Engineer: How does an antibody hold a helical surface where acidic side chains lie among lysines and exposed hydrophobic groups? That is the problem posed by UPF0358 protein MW0995 from Staphylococcus aureus.

Target: MAKQATMKNAALKQLTKDADEILHLIKVQLDNLTLPSCPLYEEVLDTQMFGLQKEVDFAVKLGLVDREDGKQIMLRLEKELSKLHEAFTLV

Starting Fv: VH: QVQLQQSGPRLVRPSQTLSLTCAISGDSITNFRYSWSWIRQSPSRGLEWLGRTQVASSPSNDYAVSVKSRITVNPDTSRNQFTLQLNSVTPEDTALYYCARSRYRYFGRGFEYWGQGTLVTVSS VL: QSALTQPASVSGSPGQSITISCTGTSSDVGGLNYVTWYQQHPDKAPKVLLYYVSKRPSGVSSRFSGSKSGNTASLTISGLQAEDQADYHCSSYASSDTYVFGGGTKLTVL

Folding the sequences together gives this model.
């Protein structure tokens, strides 16, 4: 019981941290690009988002994170990304 | 170039199952970057997203609340196609049905590729 | 009822500017910048006109522009031309992991 609850808390914390790392990576990519809509940027973004989704799916399958919390992690990241894209002129 | 080719019957009786197929060329249904959707259009409701499939995700499908109890989207990786099944149809399901591709987790560009459309009439 | 609200029709004369509104909620149009506009001519599938609220794909005229304020996105067509006569649809990603569309707007060029 206490060990399982500790594992669940650790899983959610780690997924949140991984989402924040993706956001940081994307900020760096946008700072280094003149055109944020270039194919390389989109490929990096697609790969990172897919990777995080696979981590969330794994944690949900193991019962460490419920599905709704997993959706909120992805949604929060997408909301933050949309703010970054608003701050840049996408062409 | 990516092309989506639709097929299936255009007349379905009430209470039966509507079944349509979308064949993909120029891309793979297993491509992790994209998801594959069904969208319908009627004069009274306009465009309506019904659901999508992504074979690399778990669960692999997401459905609109309005049809969730009646819809199944089935990928067929060996044929590089996916199907729509909509159970227990009524005349309210009469619409022009499209299949379409979008990005899986990053939704920025919307639906860039569409099938040709299939007008399905639900009538006795 | 469509999830996003658009006017059913709008009209304008050649050379004029017109604006089509698309109103949603804080869970879709207001909360995210993933508003997409489609142009649809008769007997054709919708074609992406704008994405990310305001960005034009290659080949789309600069006469088409987009913006968002609060829960309402807007498509503006300046220098209206006969070929602009079509149906226009807005859409947004929604926090429920779904896509939502407006009811569509029929633009008539007089």
């Amino acid at each position: 019981m206490a060990k399982q609850a500790t594992m669940k808390n650790a899983a959610l914390k780690q997924l949140t941290k991984d989402a924040d790392e993706i956001l940081h990576l994307i900020k760096v990519q946008l700072d280094n690009l003149t055109l944020p809509s270039c194919p390389l940027y989109e490929e990096v973004l697609d790969t990172q988002m897919f990777g995080l989704q696979k981590e969330v799916d794994f944690a949900v399958k193991l019962g460490l994170v419920d599905r709704e919390d997993g959706k909120q992690i992805m949604l929060r990241l997408e909301k933050e990304l949309s703010k970054l894209h608003e701050a840049f002129t996408l062409v | 170039q990516v092309q989506l080719q639709q097929s299936g019957p255009r007349l379905v009786r009430p209470s039966q199952t509507l079944s349509l197929t979308c064949a993909i060329s120029g891309d793979s249904i297993t491509n992790f970057r994209y998801s594959w959707s069904w969208i319908r259009q009627s004069p009274s409701r306009g465009l309506e997203w019904l659901g999508r499939t992504q074979v690399a995700s778990s669960p692999s499908n997401d459905y609109a609340v309005s049809v969730k109890s009646r819809i199944t989207v089935n990928p067929d990786t060996s044929r590089n196609q996916f199907t729509l099944q909509l159970n227990s149809v009524t005349p309210e399901d009469t619409a022009l049905y499209y299949c379409a591709r979008s990005r899986y987790r990053y939704f920025g560009r919307g639906f860039e590729y569409w099938g040709q459309g299939t007008l399905v009439t639900v009538s006795s | 009822q469509s999830a996003l609200t658009q006017p059913a029709s709008v009209s304008g004369s050649p050379g004029q500017s017109i604006t089509i509104s698309c109103t949603g909620t804080s869970s879709d149009v207001g909360g995210l910048n993933y508003v997409t506009w489609y142009q649809q001519h008769p007997d054709k599938a919708p074609k992406v006109l704008l994405y990310y609220v305001s960005k034009r794909p290659s080949g789309v005229s600069s006469r088409f522009s987009g913006s968002k304020s609060g829960n309402t996105a807007s498509l503006t067509i300046s220098g209206l031309q006969a070929e602009d006569q079509a149906d226009y649809h807005c859409s947004s990603y929604a926090s429920s992991d779904t896509y939502v569309f407006g009811g569509g707007t029929k633009l008539t060029v007089l």

Analyst: Every structure and effect on binding here is predicted, not measured. Numbering is sequential along each chain. Binder residues carry VH or VL; the others are the target's.

Engineer: With P to W at VH position 59 and G to P at VH position 108, is binding better, worse or the same?

Analyst: Slightly better, by prediction, and both edits carry forward. In CDR-H2, VH P59 only grazes R67. The broad tryptophan ring lies against V56, R67, K71 and M74, and its backbone hydrogen-bonds to R67. That added surface may help, though VH position 108, without stable contact before or after, could contribute through loop shape.

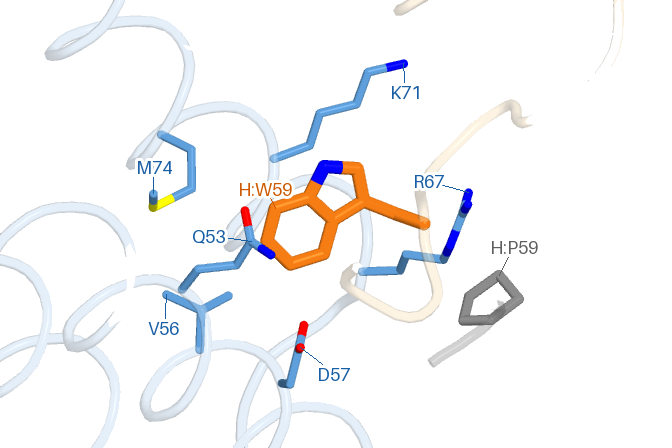
P to W at VH position 59 near target R67, K71 and M74, with the old side chain overlaid in gray, the new in orange and target residues in blue. Throughout, dashed lines are the polar contacts of just the one model drawn; a bond that most other predictions lack is treated as absent in the text.

Engineer: What happens to binding with Y to R at VH position 106 and K to W at VL position 55?

Analyst: Predicted binding decreases sharply. VH Y106 in CDR-H3 rests against M49, M74 and E78, and VL K55 in CDR-L2 against T89. The variant cannot be placed reliably. Methionines plausibly prefer a ring to a charge, but either edit could be responsible.

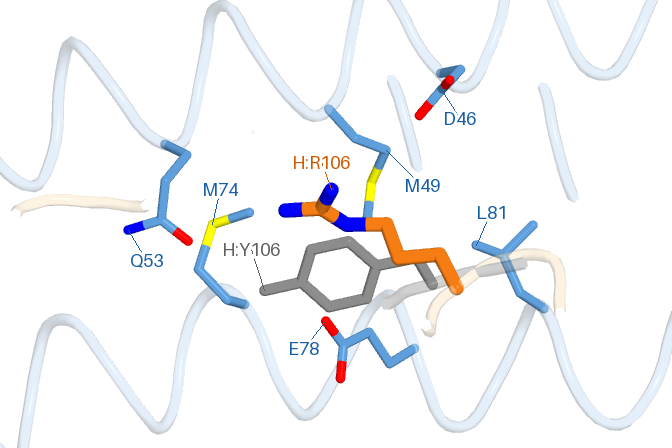
Y to R at VH position 106, with target M49, M74 and E78.

Engineer: Would W to P at VH position 59 and Y to I at VH position 106 cost the binder its grip?

Analyst: Yes, its modelled grip loosens greatly. Both aromatic rings touching M74 are removed, and no dependable arrangement emerges. Since the starting design has VH P59 and trails only slightly, I suspect the isoleucine more.

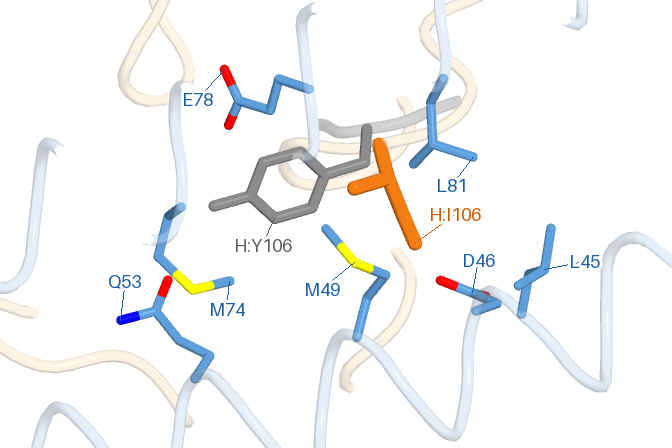
Y to I at VH position 106, with target M49, M74 and E78.

Engineer: True or false: R to K at VH position 103 with Y to W at VL position 51 boosts affinity.

Analyst: False; predicted affinity stays about level, and neither edit is kept. VH R103 in CDR-H3 forms salt bridges with E42 and D46, while lysine retains the D46 bridge, which may suffice. The framework residue VL Y51 brushes T89, and tryptophan finds no lasting contact.

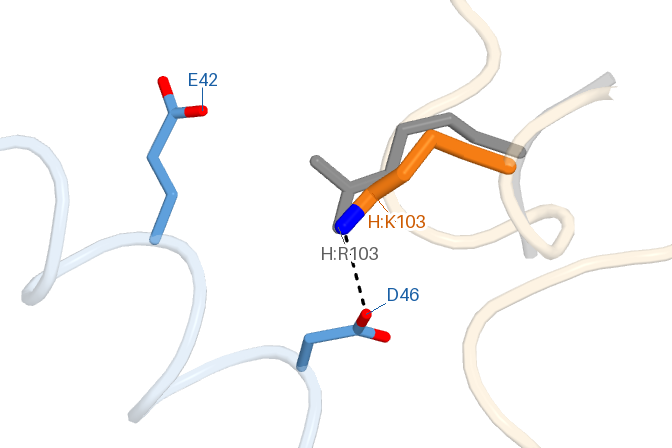
R to K at VH position 103, with target E42 and D46.

Engineer: Do S to Y at VH position 57 and Y to Q at VL position 52 compromise binding relative to the best design so far?

Analyst: Yes, they are predicted to compromise it. VH S57 skims Q53 and D57, whereas tyrosine hydrogen-bonds to Q53 and reaches V56, R67, G70, K71 and M74. But VL Y52 leans on H85, which glutamine hardly reaches. The binder also shifts, taking VH F32 off D46 and T47. Local gains apparently fail to offset losses elsewhere.

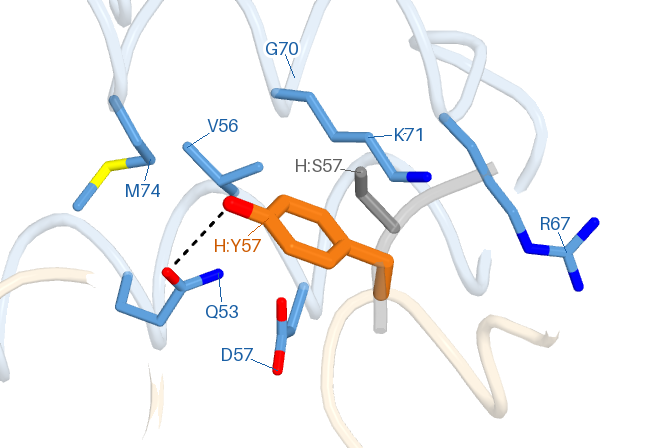
S to Y at VH position 57, overlaid near target Q53, R67 and M74.

Engineer: Is Y to K at both VH position 106 and VL position 93 better, worse or the same?

Analyst: Worse, as modelled. Both lysines form salt bridges with E78, which VL Y93 in CDR-L3 only grazes. However, the contacts of VH Y106 with M49 and M74 disappear, and VH F32 leaves D46, T47 and F50. Charge pairing seems a poor exchange for that packing.

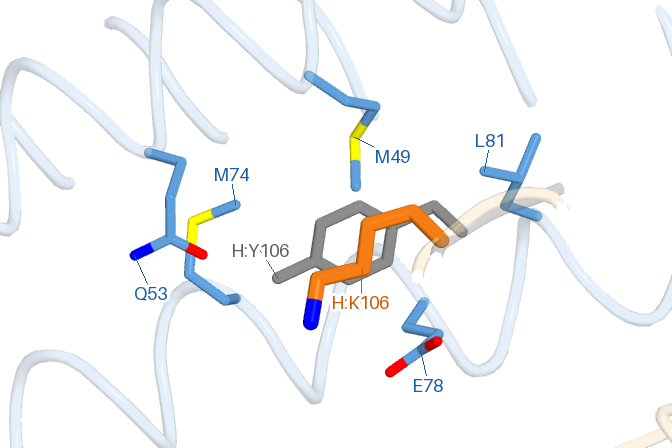
Y to K at VH position 106, with target M49, M74 and E78.

Engineer: Take S to P at VH position 60 and G to R at VL position 31. What happens to binding?

Analyst: Predicted binding increases greatly, and both edits carry forward. VL G31 in CDR-L1 has no stable contact, but arginine reaches E78 for a salt bridge, this time with VH Y106 intact. VH position 60 loses a faint touch on R67, while nearby VH A56 and VH S58 gain hydrogen bonds to K54. The new charge pair, a stiffer CDR-H2, or both could explain it.

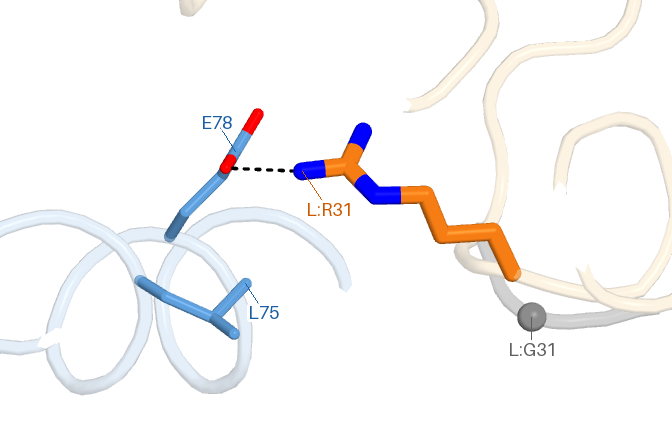
G to R at VL position 31, with target L75 and E78.

Engineer: Would the grip loosen with T to S at VH position 30, W to P at VH position 59, Y to I at VH position 106 and S to N at VL position 54?

Analyst: Yes, its predicted grip is far looser. VH W59 now contacts D57, V60, K61 and R67; proline keeps only R67. Isoleucine at VH position 106 keeps M49 but loses M74, E78 and hydrogen bonds to Q53 and H85, and the binder shifts. VH position 30 stays out of contact and VL position 54 still hydrogen-bonds to T89, so the missing rings are the likelier cause.

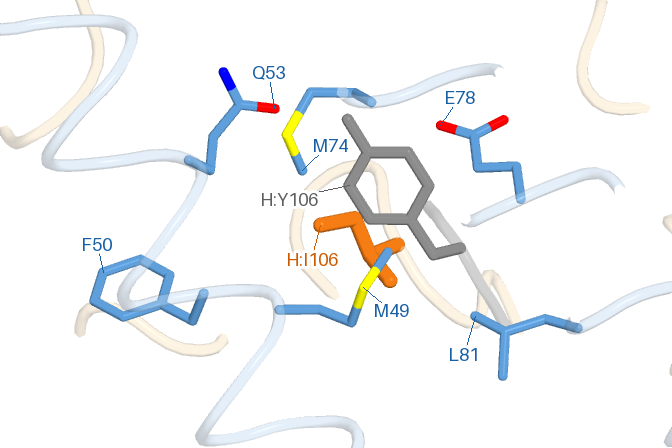
Y to I at VH position 106, with target M49, Q53, M74 and E78.

Engineer: True or false: affinity rises with S to Y at VH position 58, W to K at VH position 59, R to Y at VH position 105 and Y to R at VL position 52.

Analyst: False; computed affinity goes down. VH Y58 lies against K54, D57 and F58 but lacks the serine's hydrogen bonds to K54 and K61. VH K59 holds only D57. VH Y105 turns a marginal E78 contact into a hydrogen bond, and VL R52 replaces a hydrogen bond to E42 with a salt bridge. The CDR-H2 losses, along with VH F32 leaving D46 and T47, may outweigh those gains.

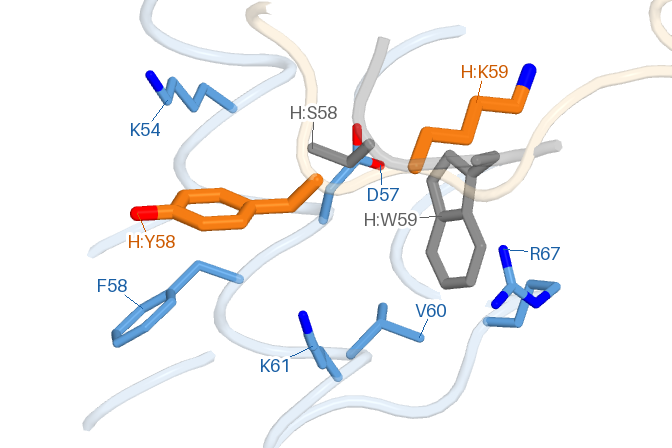
S to Y at VH position 58 and W to K at VH position 59, with target K54, D57 and K61.

Engineer: Do R to Y at VH position 33 and R to N at VH position 103 compromise binding?

Analyst: Yes, severely, in the prediction. VH R33 in CDR-H1 pairs with D46 and hydrogen-bonds to T47 and the E43 backbone, while VH R103 pairs with E42 and D46. The variant's placement is too uncertain to read, but removing positive charge opposite this acidic patch is a plausible cause.

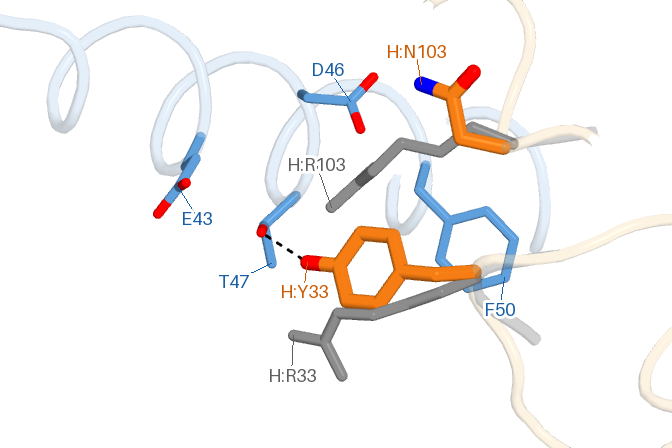
R to Y at VH position 33 and R to N at VH position 103, overlaid near target E43, D46 and T47.

Engineer: Is R to K at VH position 103 with S to N at VL position 54 better, worse or the same as the best design so far?

Analyst: About the same in predicted binding, so neither is kept. Lysine again holds D46 and releases E42, suggesting that either positive side chain can serve. VL position 54 loses its hydrogen bond to T89, but VL K55 gains one, perhaps compensating.

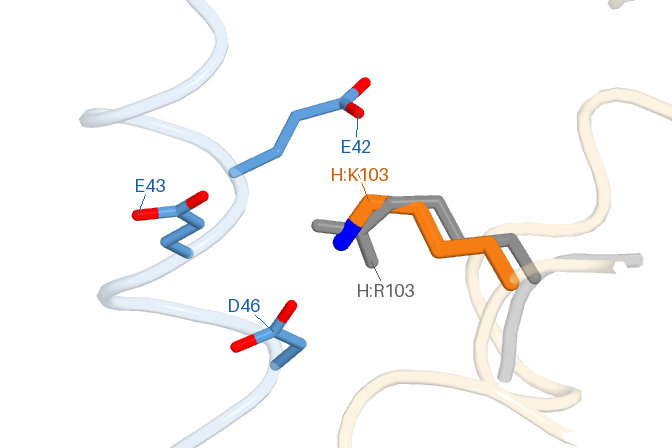
R to K at VH position 103, with target E42, E43 and D46.

Engineer: What happens to binding if VH takes T to S at position 30, N to S at position 31, R to Q at position 109 and E to Q at position 112?

Analyst: Predicted binding increases, and all four edits carry forward. In CDR-H3, VH position 109 trades its salt bridge with E42 for a hydrogen bond, and VL Y52 loses its own bond to E42. The other edited positions make no persistent contact before or after. These contacts don't explain the gain.

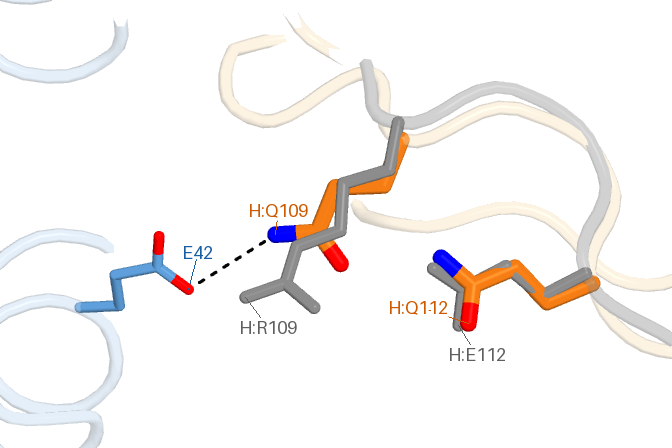
R to Q at VH position 109 and E to Q at VH position 112, with target E42.

Engineer: Would the binder lose grip with F to I at VH position 32, R to H at VH position 33, R to L at VH position 103 and Y to N at VL position 34?

Analyst: Yes, its grip is expected to loosen greatly. VH F32 covers D46, T47 and F50, both arginines pair with D46, and VL Y34 hydrogen-bonds to E78. The replacements have no trustworthy placement. Lost charge near D46 is again a suspect, though the lost rings may matter too.

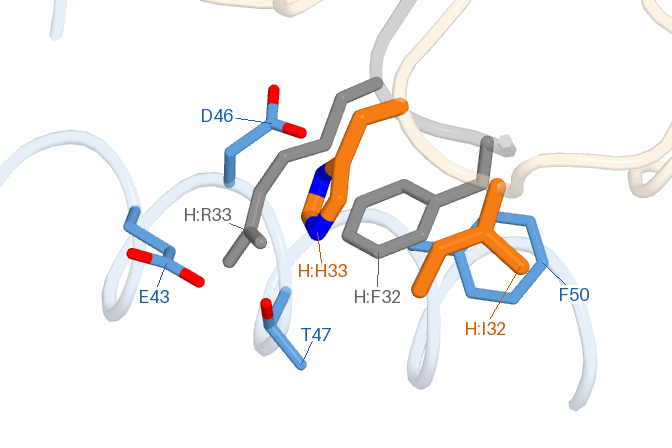
R to H at VH position 33 and F to I at VH position 32, with target D46, T47 and F50.

Engineer: True or false: R to I at VH position 33 with S to E at VH position 58 boosts affinity.

Analyst: False; predicted affinity falls steeply. Isoleucine still touches E43 and D46 but cannot reproduce arginine's salt bridge or hydrogen bonds. VH E58 forms salt bridges with K54 and K61, yet loses the serine's hydrogen bond to D57, and VH W59 slips off V60. Either edit could do the damage.

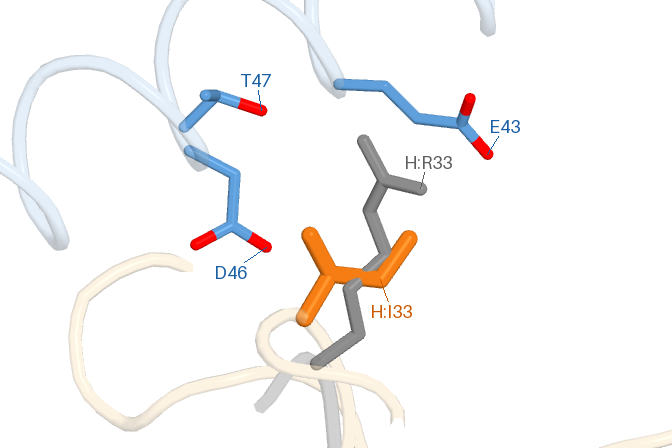
R to I at VH position 33, with target E43, D46 and T47.

Engineer: Which design is best overall?

Analyst: The one carrying VH S30, S31, W59, P60, P108, Q109 and Q112, plus VL R31. It is predicted to bind far better than the start, with a confidently modelled interface.

Final design: VH: QVQLQQSGPRLVRPSQTLSLTCAISGDSISSFRYSWSWIRQSPSRGLEWLGRTQVASSWPNDYAVSVKSRITVNPDTSRNQFTLQLNSVTPEDTALYYCARSRYRYFPQGFQYWGQGTLVTVSS VL: QSALTQPASVSGSPGQSITISCTGTSSDVGRLNYVTWYQQHPDKAPKVLLYYVSKRPSGVSSRFSGSKSGNTASLTISGLQAEDQADYHCSSYASSDTYVFGGGTKLTVL

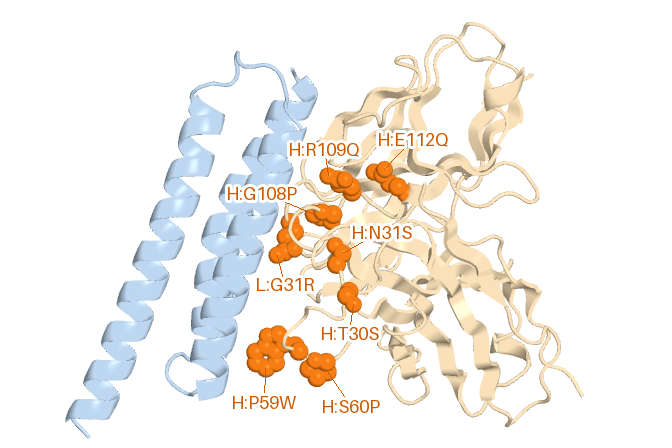
The whole final complex, with the target pale blue, the binder pale orange and side chains that differ from the start as orange spheres.

Engineer: What does this target want from a binder?

Analyst: The predictions favor positive charge facing D46: arginine at VH position 33, and arginine or lysine at VH position 103. Opposite E42, neutral glutamine suffices at VH position 109. They favor aromatic rings on the hydrophobic stretches, with VH F32 at F50, VH W59 by V60 and R67, and VH Y106 across M49 and M74. VH Y104 and VH F107 add packing, though neither is varied. The best design also has a small hydrogen-bonding serine at VH position 58, and VL R31 and VL Y34 meeting E78.

Because edits come in groups, these individual preferences remain inferences. The predictions argue against stripping positive charge from around D46, replacing VH Y106 with a charged or aliphatic residue, and adding local contacts that unseat the rest of the interface.